Client: The target is adenylate kinase from the Parcubacteria group: MDTKIYVAGKICSGKSTLAKKIAEHTGYPLISFGGILKDHLVRSDIPVTRESLQRIGQELIDQLGYDGFLRWSIEHSPQIQWNGPLIVDGLRHGTIYIRLVGLFPRGVLVYCVCDLGTQLARLMTRDQLDENDARETLSHETEQYVSELEASANLFFRPGDLADDFLAQLDALIKQQQ

The starting design is a 66-residue minibinder: QLTKKQRFKKYKKLFLKYAKKNRKKFDKYLDKYLYYKKKGNKKKYKKYRDKFDKLMAEFDEYVKKQ

This is the structural model for those sequences.
């Protein structure tokens, strides 16, 4: 079966950790758009930073459009069977998600919820930012894209949720696709 | 007149309806594109890429008429 599992959430929400837990549970391969971009920068001998990843991602969308970015991403991930089971992390654009669902109609979108205080603390530590800079980063990154993906989610992982309960709900949704 | 959230919801609904109506074309062009890319057949993979681009241009026209 070619069911996709899309994992989304705000920056520093724990979404990538959740994606890894889902991969361990399902046995599905895991790809992220950030990982594809990172590999491209490494092959191009361009230093990998948050800024360079954001810049190249936006430049590709600006030059190629959303469909062109998707084709580029598929072409630059030759080890991945995109027409098979797959966990897709690193979604930032509702439009990209919608285009993916058009291409691959069987899927579940998981949204990782995290409180602002926890996100802020994590971002300040990760990027060595003061509170004002971290708040600016969160505001810029999440306001554009968060409502689109959150509103489209089939399943939420919230603070206090037990992983086993969440994974059982996910299994039920995957079975419904089949 | 529509809010950003309402515009996205409308766009989502229109695209998914369009993809459903054209399910066979989406599936065929995607499967052929992935197949010929894997085989290294540049001519045929570009053919099905171009067919997909045309399908998306037709969607853009469909949205304008709504």

How does it sit?

Consultant: All structures and binding effects here are computed predictions, not experimental measurements. The binder's first helix lays Phe8, Tyr11, Lys12 and Phe15 around target Ile98, then runs past target Gly102 toward Asn83 and Glu75. On its second helix, Phe52 covers target Leu103 and Asp53 forms a salt bridge with target Arg71.

Client: Binder Lys12 touches target Ile98 and hydrogen-bonds to Ser152, while binder Leu34 meets target Asn83. What does Lys12Glu + Leu34Ile do?

Consultant: Predicted binding is greatly reduced, so the start remains the baseline. Glu12 keeps both contacts, but Ile34 only grazes target Trp82 and Asn83. Either charge reversal or looser packing could be responsible.

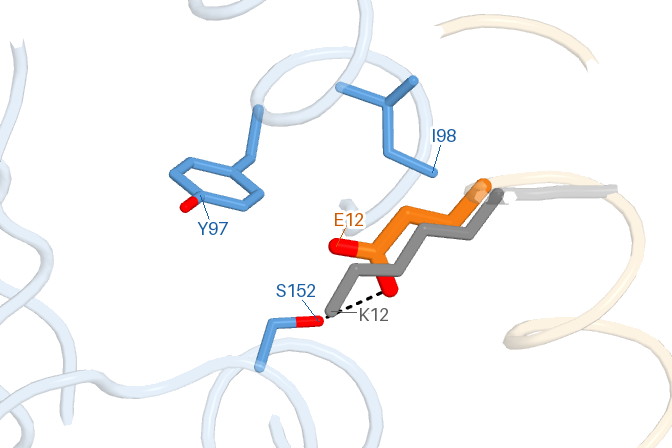
Lys12Glu beside target Tyr97, Ile98 and Ser152, with the old side chain gray, the new one orange and target residues blue. Dashes in these pictures mark polar contacts in a single prediction; the text goes by what most predictions agree on, which may be fewer bonds.

Client: What about Phe15Tyr? The phenylalanine rests on target Ile98, Arg99 and Gly102.

Consultant: The modelled interface improves, and this candidate becomes the baseline. Tyrosine keeps those contacts, and binder Phe26 now reaches target Gly102. The added hydroxyl may suit the polar surroundings of the arginine.

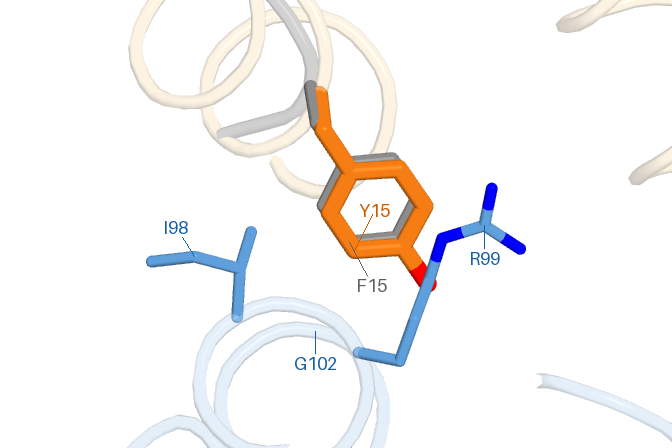
Phe15Tyr with target Ile98, Arg99 and Gly102.

Client: Binder Tyr11 touches target Thr95 and hydrogen-bonds to Arg99. Leu16 meets target Ile98 and Val101, Ala19 meets target Gly102, and Tyr45 brushes target Glu75. How does Tyr11Glu + Leu16Lys + Ala19Gly + Tyr45His fare?

Consultant: It is favored by the calculation, and all four substitutions carry forward. Glu11 and Gly19 hardly touch the target, Lys16 retains target Val101, and His45 hydrogen-bonds to target Glu75. Binder Tyr15 and Arg23 gain hydrogen bonds to target Arg99 and the Leu103 backbone, respectively. These bonds plausibly outweigh the lost contacts, though no single substitution can take the credit.

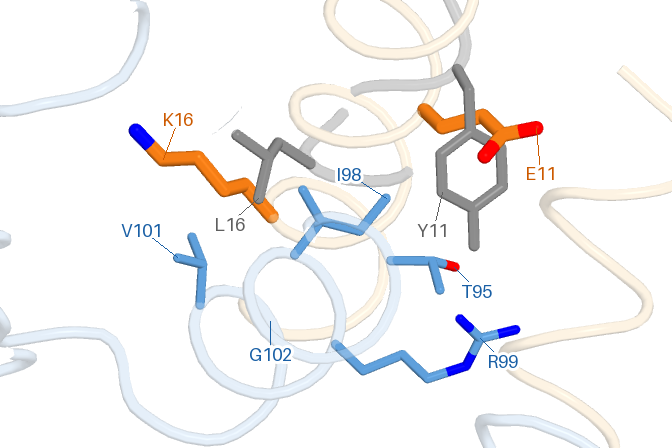
Leu16Lys and Tyr11Glu with target Thr95, Ile98, Arg99 and Val101.

Client: And Lys12Val + Tyr15Glu? Lys12 now lies against target Ile98 and Val101, and Tyr15 against target Ile98 and Arg99.

Consultant: The modelled interface deteriorates sharply. Val12 shifts to target Tyr97, and Glu15 forms a salt bridge with target Arg99, while binder Arg23 loses its bond to target Gly102. A charge pair may not replace an aromatic ring, although the valine could also contribute.

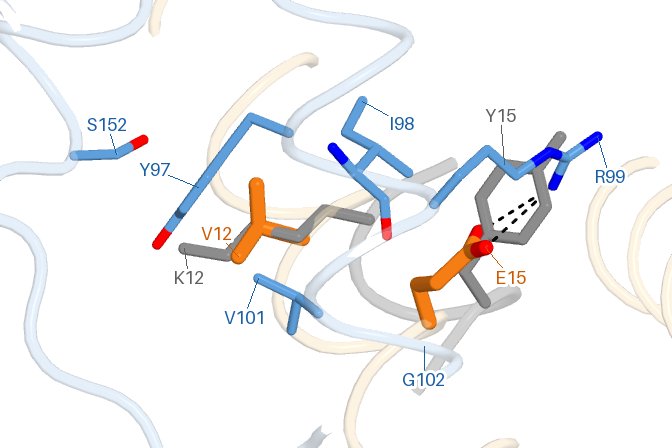
Tyr15Glu and Lys12Val with target Tyr97, Ile98, Arg99 and Val101.

Client: Binder Asp31 hydrogen-bonds to target Asn83. Does Asp31Glu matter?

Consultant: It is predicted to be neutral, and the baseline keeps aspartate. The longer glutamate only skims the asparagine, suggesting that this bond contributes little.

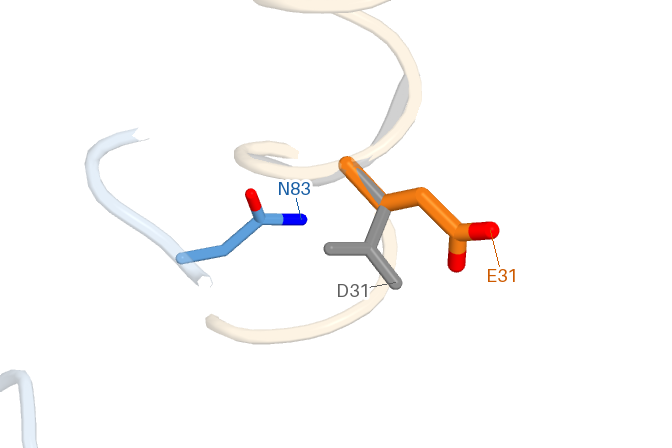
Asp31Glu beside target Asn83.

Client: What happens with His45Phe, given the histidine's hydrogen bond to target Glu75?

Consultant: It is strongly disfavored by the calculation. Phenylalanine leans on the glutamate but cannot hydrogen-bond, and binder Tyr33 loses its bond to that residue's backbone. This acidic spot seems to want a well-placed donor.

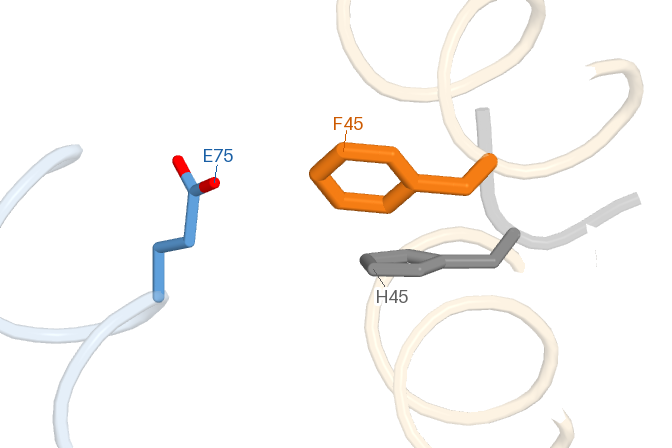
His45Phe beside target Glu75.

Client: Binder Tyr15 covers target Ile98 and Arg99 and hydrogen-bonds to the latter. What about the reversal, Tyr15Phe?

Consultant: Predicted binding is reduced. The ring still covers both residues, but the hydrogen bond is gone, which points to a useful role for the hydroxyl.

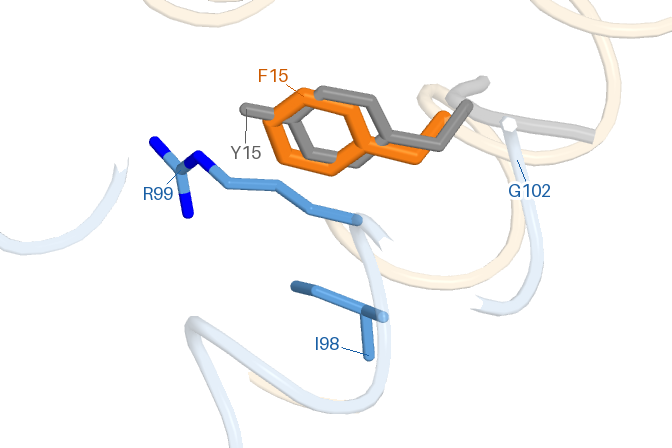
Tyr15Phe with target Ile98, Arg99 and Gly102.

Client: Binder Phe8 nestles against target Gly94, Ile98 and Glu148. Binder Arg23 bonds to the target backbone at Gly102 and Leu103 and touches Pro105. What does Phe8Leu + Arg23Pro give?

Consultant: It is predicted to be highly deleterious. No reliable bound arrangement emerges, so there are no new contacts to interpret. Proline cannot supply arginine's hydrogen bonds and may disrupt the helix, while leucine offers less surface than phenylalanine.

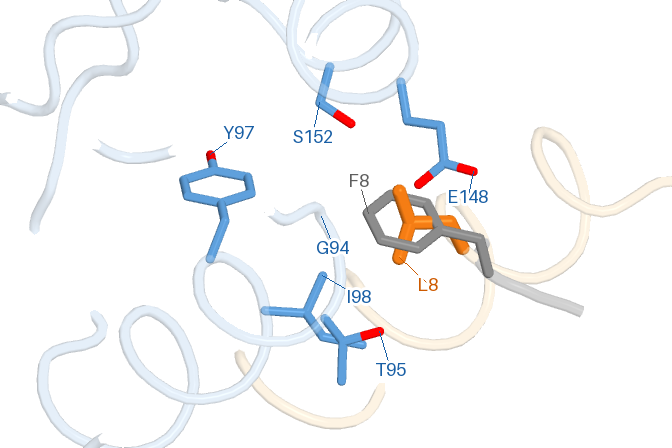
Phe8Leu with target Gly94, Ile98 and Glu148.

Client: How about Lys12Met + Arg49Met? Lys12 contacts target Ile98 and Val101, and Arg49 forms a salt bridge with target Glu75.

Consultant: The modelled interface deteriorates. Met12 sits on target Tyr97 and Ile98, and Met49 moves to target Arg71. Losing the salt bridge may be the cost, even though binder Lys37 forms one in its place, but the two substitutions cannot be separated.

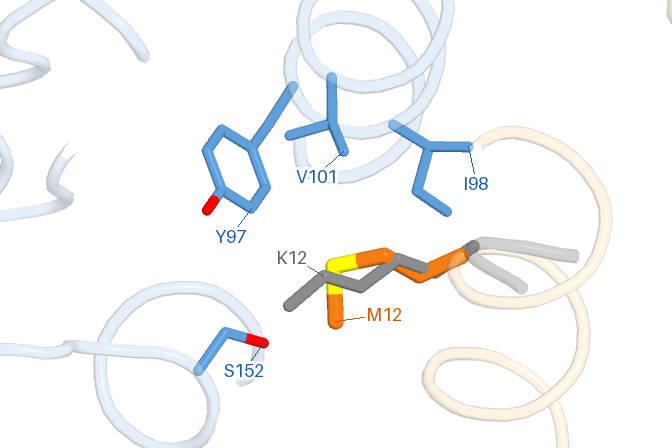
Lys12Met with target Tyr97, Ile98 and Val101.

Client: Binder Glu11 makes only glancing contact with target Ile98. What does Glu11Val do?

Consultant: Predicted binding is greatly reduced. Valine does settle against the isoleucine, but binder Arg23 and Tyr33 lose bonds to the target backbone at Gly102 and Glu75. The local gain may come with a shift of the whole helix.

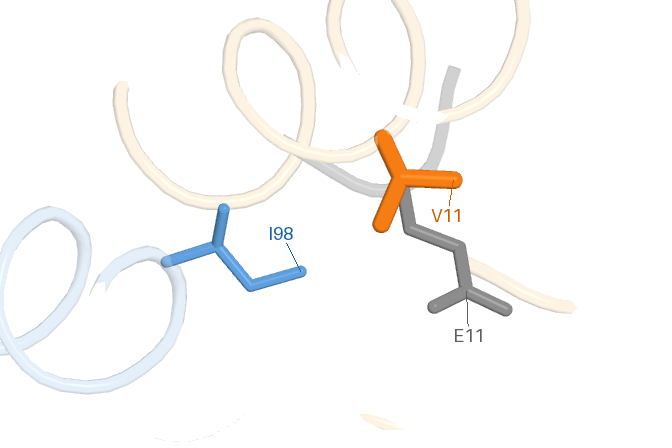
Glu11Val beside target Ile98.

Client: And Leu34Val, where the leucine rests on target Trp82 and Asn83?

Consultant: The calculation strongly disfavors it. Valine leaves both partners and merely brushes target Ile74, while binder Leu30 loses target Asn83. The shorter, beta-branched side chain probably lacks the reach for this patch.

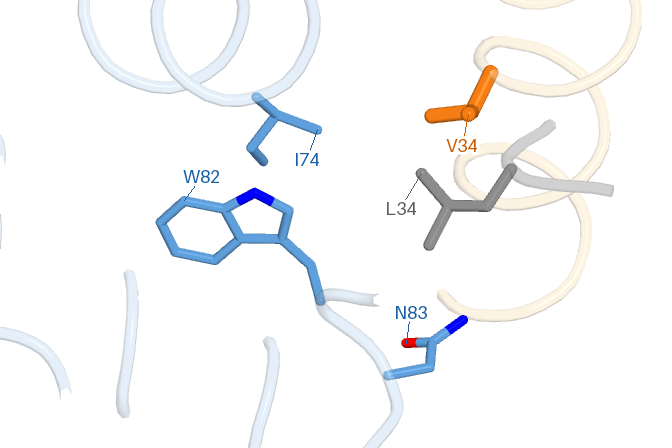
Leu34Val with target Ile74, Trp82 and Asn83.

Client: Consider Phe8Lys + Glu11Leu + Lys16Met + Lys37Trp. Phe8 covers target Gly94, Ile98 and Glu148, Glu11 grazes target Ile98, Lys16 meets target Val101, and Lys37 bonds to the target backbone at Ile74 and Glu75.

Consultant: This candidate is predicted to be severely deleterious, and the binder cannot be placed with confidence. A charge beside target Ile98 and a bulky ring replacing lysine's backbone bonds are both plausible causes.

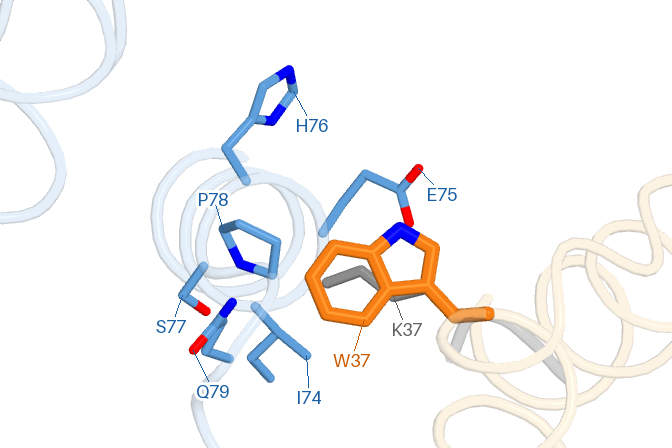
Lys37Trp, laid onto the earlier design's pose, with target Ile74, Glu75 and Pro78.

Client: What of Tyr15Glu + Phe52Trp? Tyr15 lies on target Ile98 and Arg99, and Phe52 on target Ile74 and Leu103.

Consultant: The modelled interface deteriorates markedly. Glu15 again pairs with target Arg99, while Trp52 contacts target Arg71 and Leu103. Both candidates with Glu15 fare poorly, which suggests the ring matters, though neither isolates that substitution.

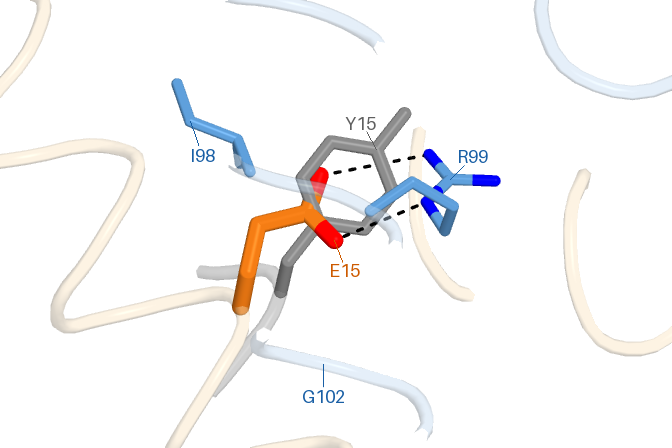
Tyr15Glu with target Ile98, Arg99 and Gly102.

Client: Binder Arg23 bonds to target Gly102 and Leu103, and Asp31 to target Asn83. Leu34 touches target Trp82 and Asn83, and Phe52 touches target Ile74 and Leu103. How does Arg23Tyr + Asp31Ser + Leu34Trp + Phe52Ile compare?

Consultant: Predicted binding is much reduced. Ser31 preserves its bond, but Tyr23 only rests on target Pro105, Trp34 moves to target Pro78, and Ile52 scarcely reaches target Arg71. Lost backbone bonds and displaced packing probably add up.

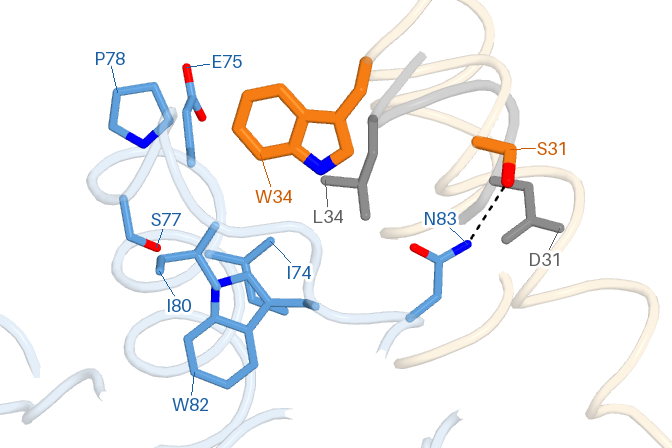
Leu34Trp and Asp31Ser with target Pro78, Trp82 and Asn83.

Client: Binder Lys21 has no consistent target contact, and Phe59 leans on target Gly102. What about Lys21Met + Phe59Gln?

Consultant: Predicted binding is improved, and both substitutions join the baseline. Met21 also lacks a steady partner, whereas Gln59 keeps the packing and hydrogen-bonds to target Arg99 and the Gly102 backbone, which binder Arg23 releases. The new bonds are a plausible explanation, but a contribution from methionine cannot be excluded.

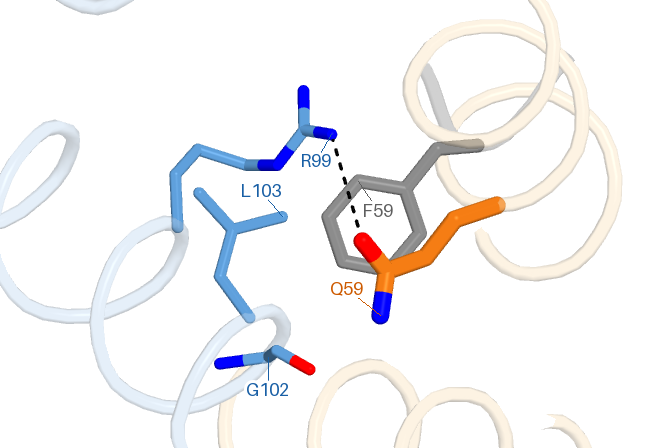
Phe59Gln with target Arg99, Gly102 and Leu103.

Client: Which design is best overall?

Consultant: The one carrying Tyr11Glu + Phe15Tyr + Leu16Lys + Ala19Gly + Lys21Met + Tyr45His + Phe59Gln. Its interface is confidently modelled, and predicted binding is greatly improved over the start. Its sequence is: QLTKKQRFKKEKKLYKKYGKMNRKKFDKYLDKYLYYKKKGNKKKHKKYRDKFDKLMAEQDEYVKKQ

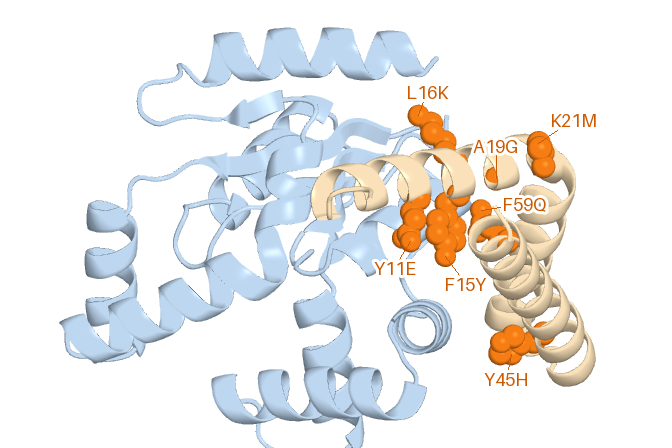
The final complex, with the target pale blue, the binder pale orange and side chains that differ from the start as orange spheres.

Client: So what does this target want from a binder?

Consultant: The predictions favor hydrophobic packing bordered by hydrogen bonds. Around target Ile98, that means aromatic rings at binder positions 8 and 15, with tyrosine preferred at 15. Binder Leu34 suits target Trp82 and Asn83, and binder Phe52 covers target Leu103. Target Glu75 takes donors and positive charge from binder Tyr33, Lys37, His45 and Arg49, while binder Arg23 and Gln59 engage the target backbone at Leu103 and Gly102.

Single substitutions support Glu11, Tyr15, Leu34 and His45 most directly, and position 31 accepts either acid. The calculation disfavors valine at 11 or 34 and phenylalanine at 45. Less certainly, since they come in combinations, it also disfavors charges replacing the rings at 8 and 15, and replacements of Lys12, Arg23 or Lys37. A new local contact is not enough when the modelled interface loses others elsewhere.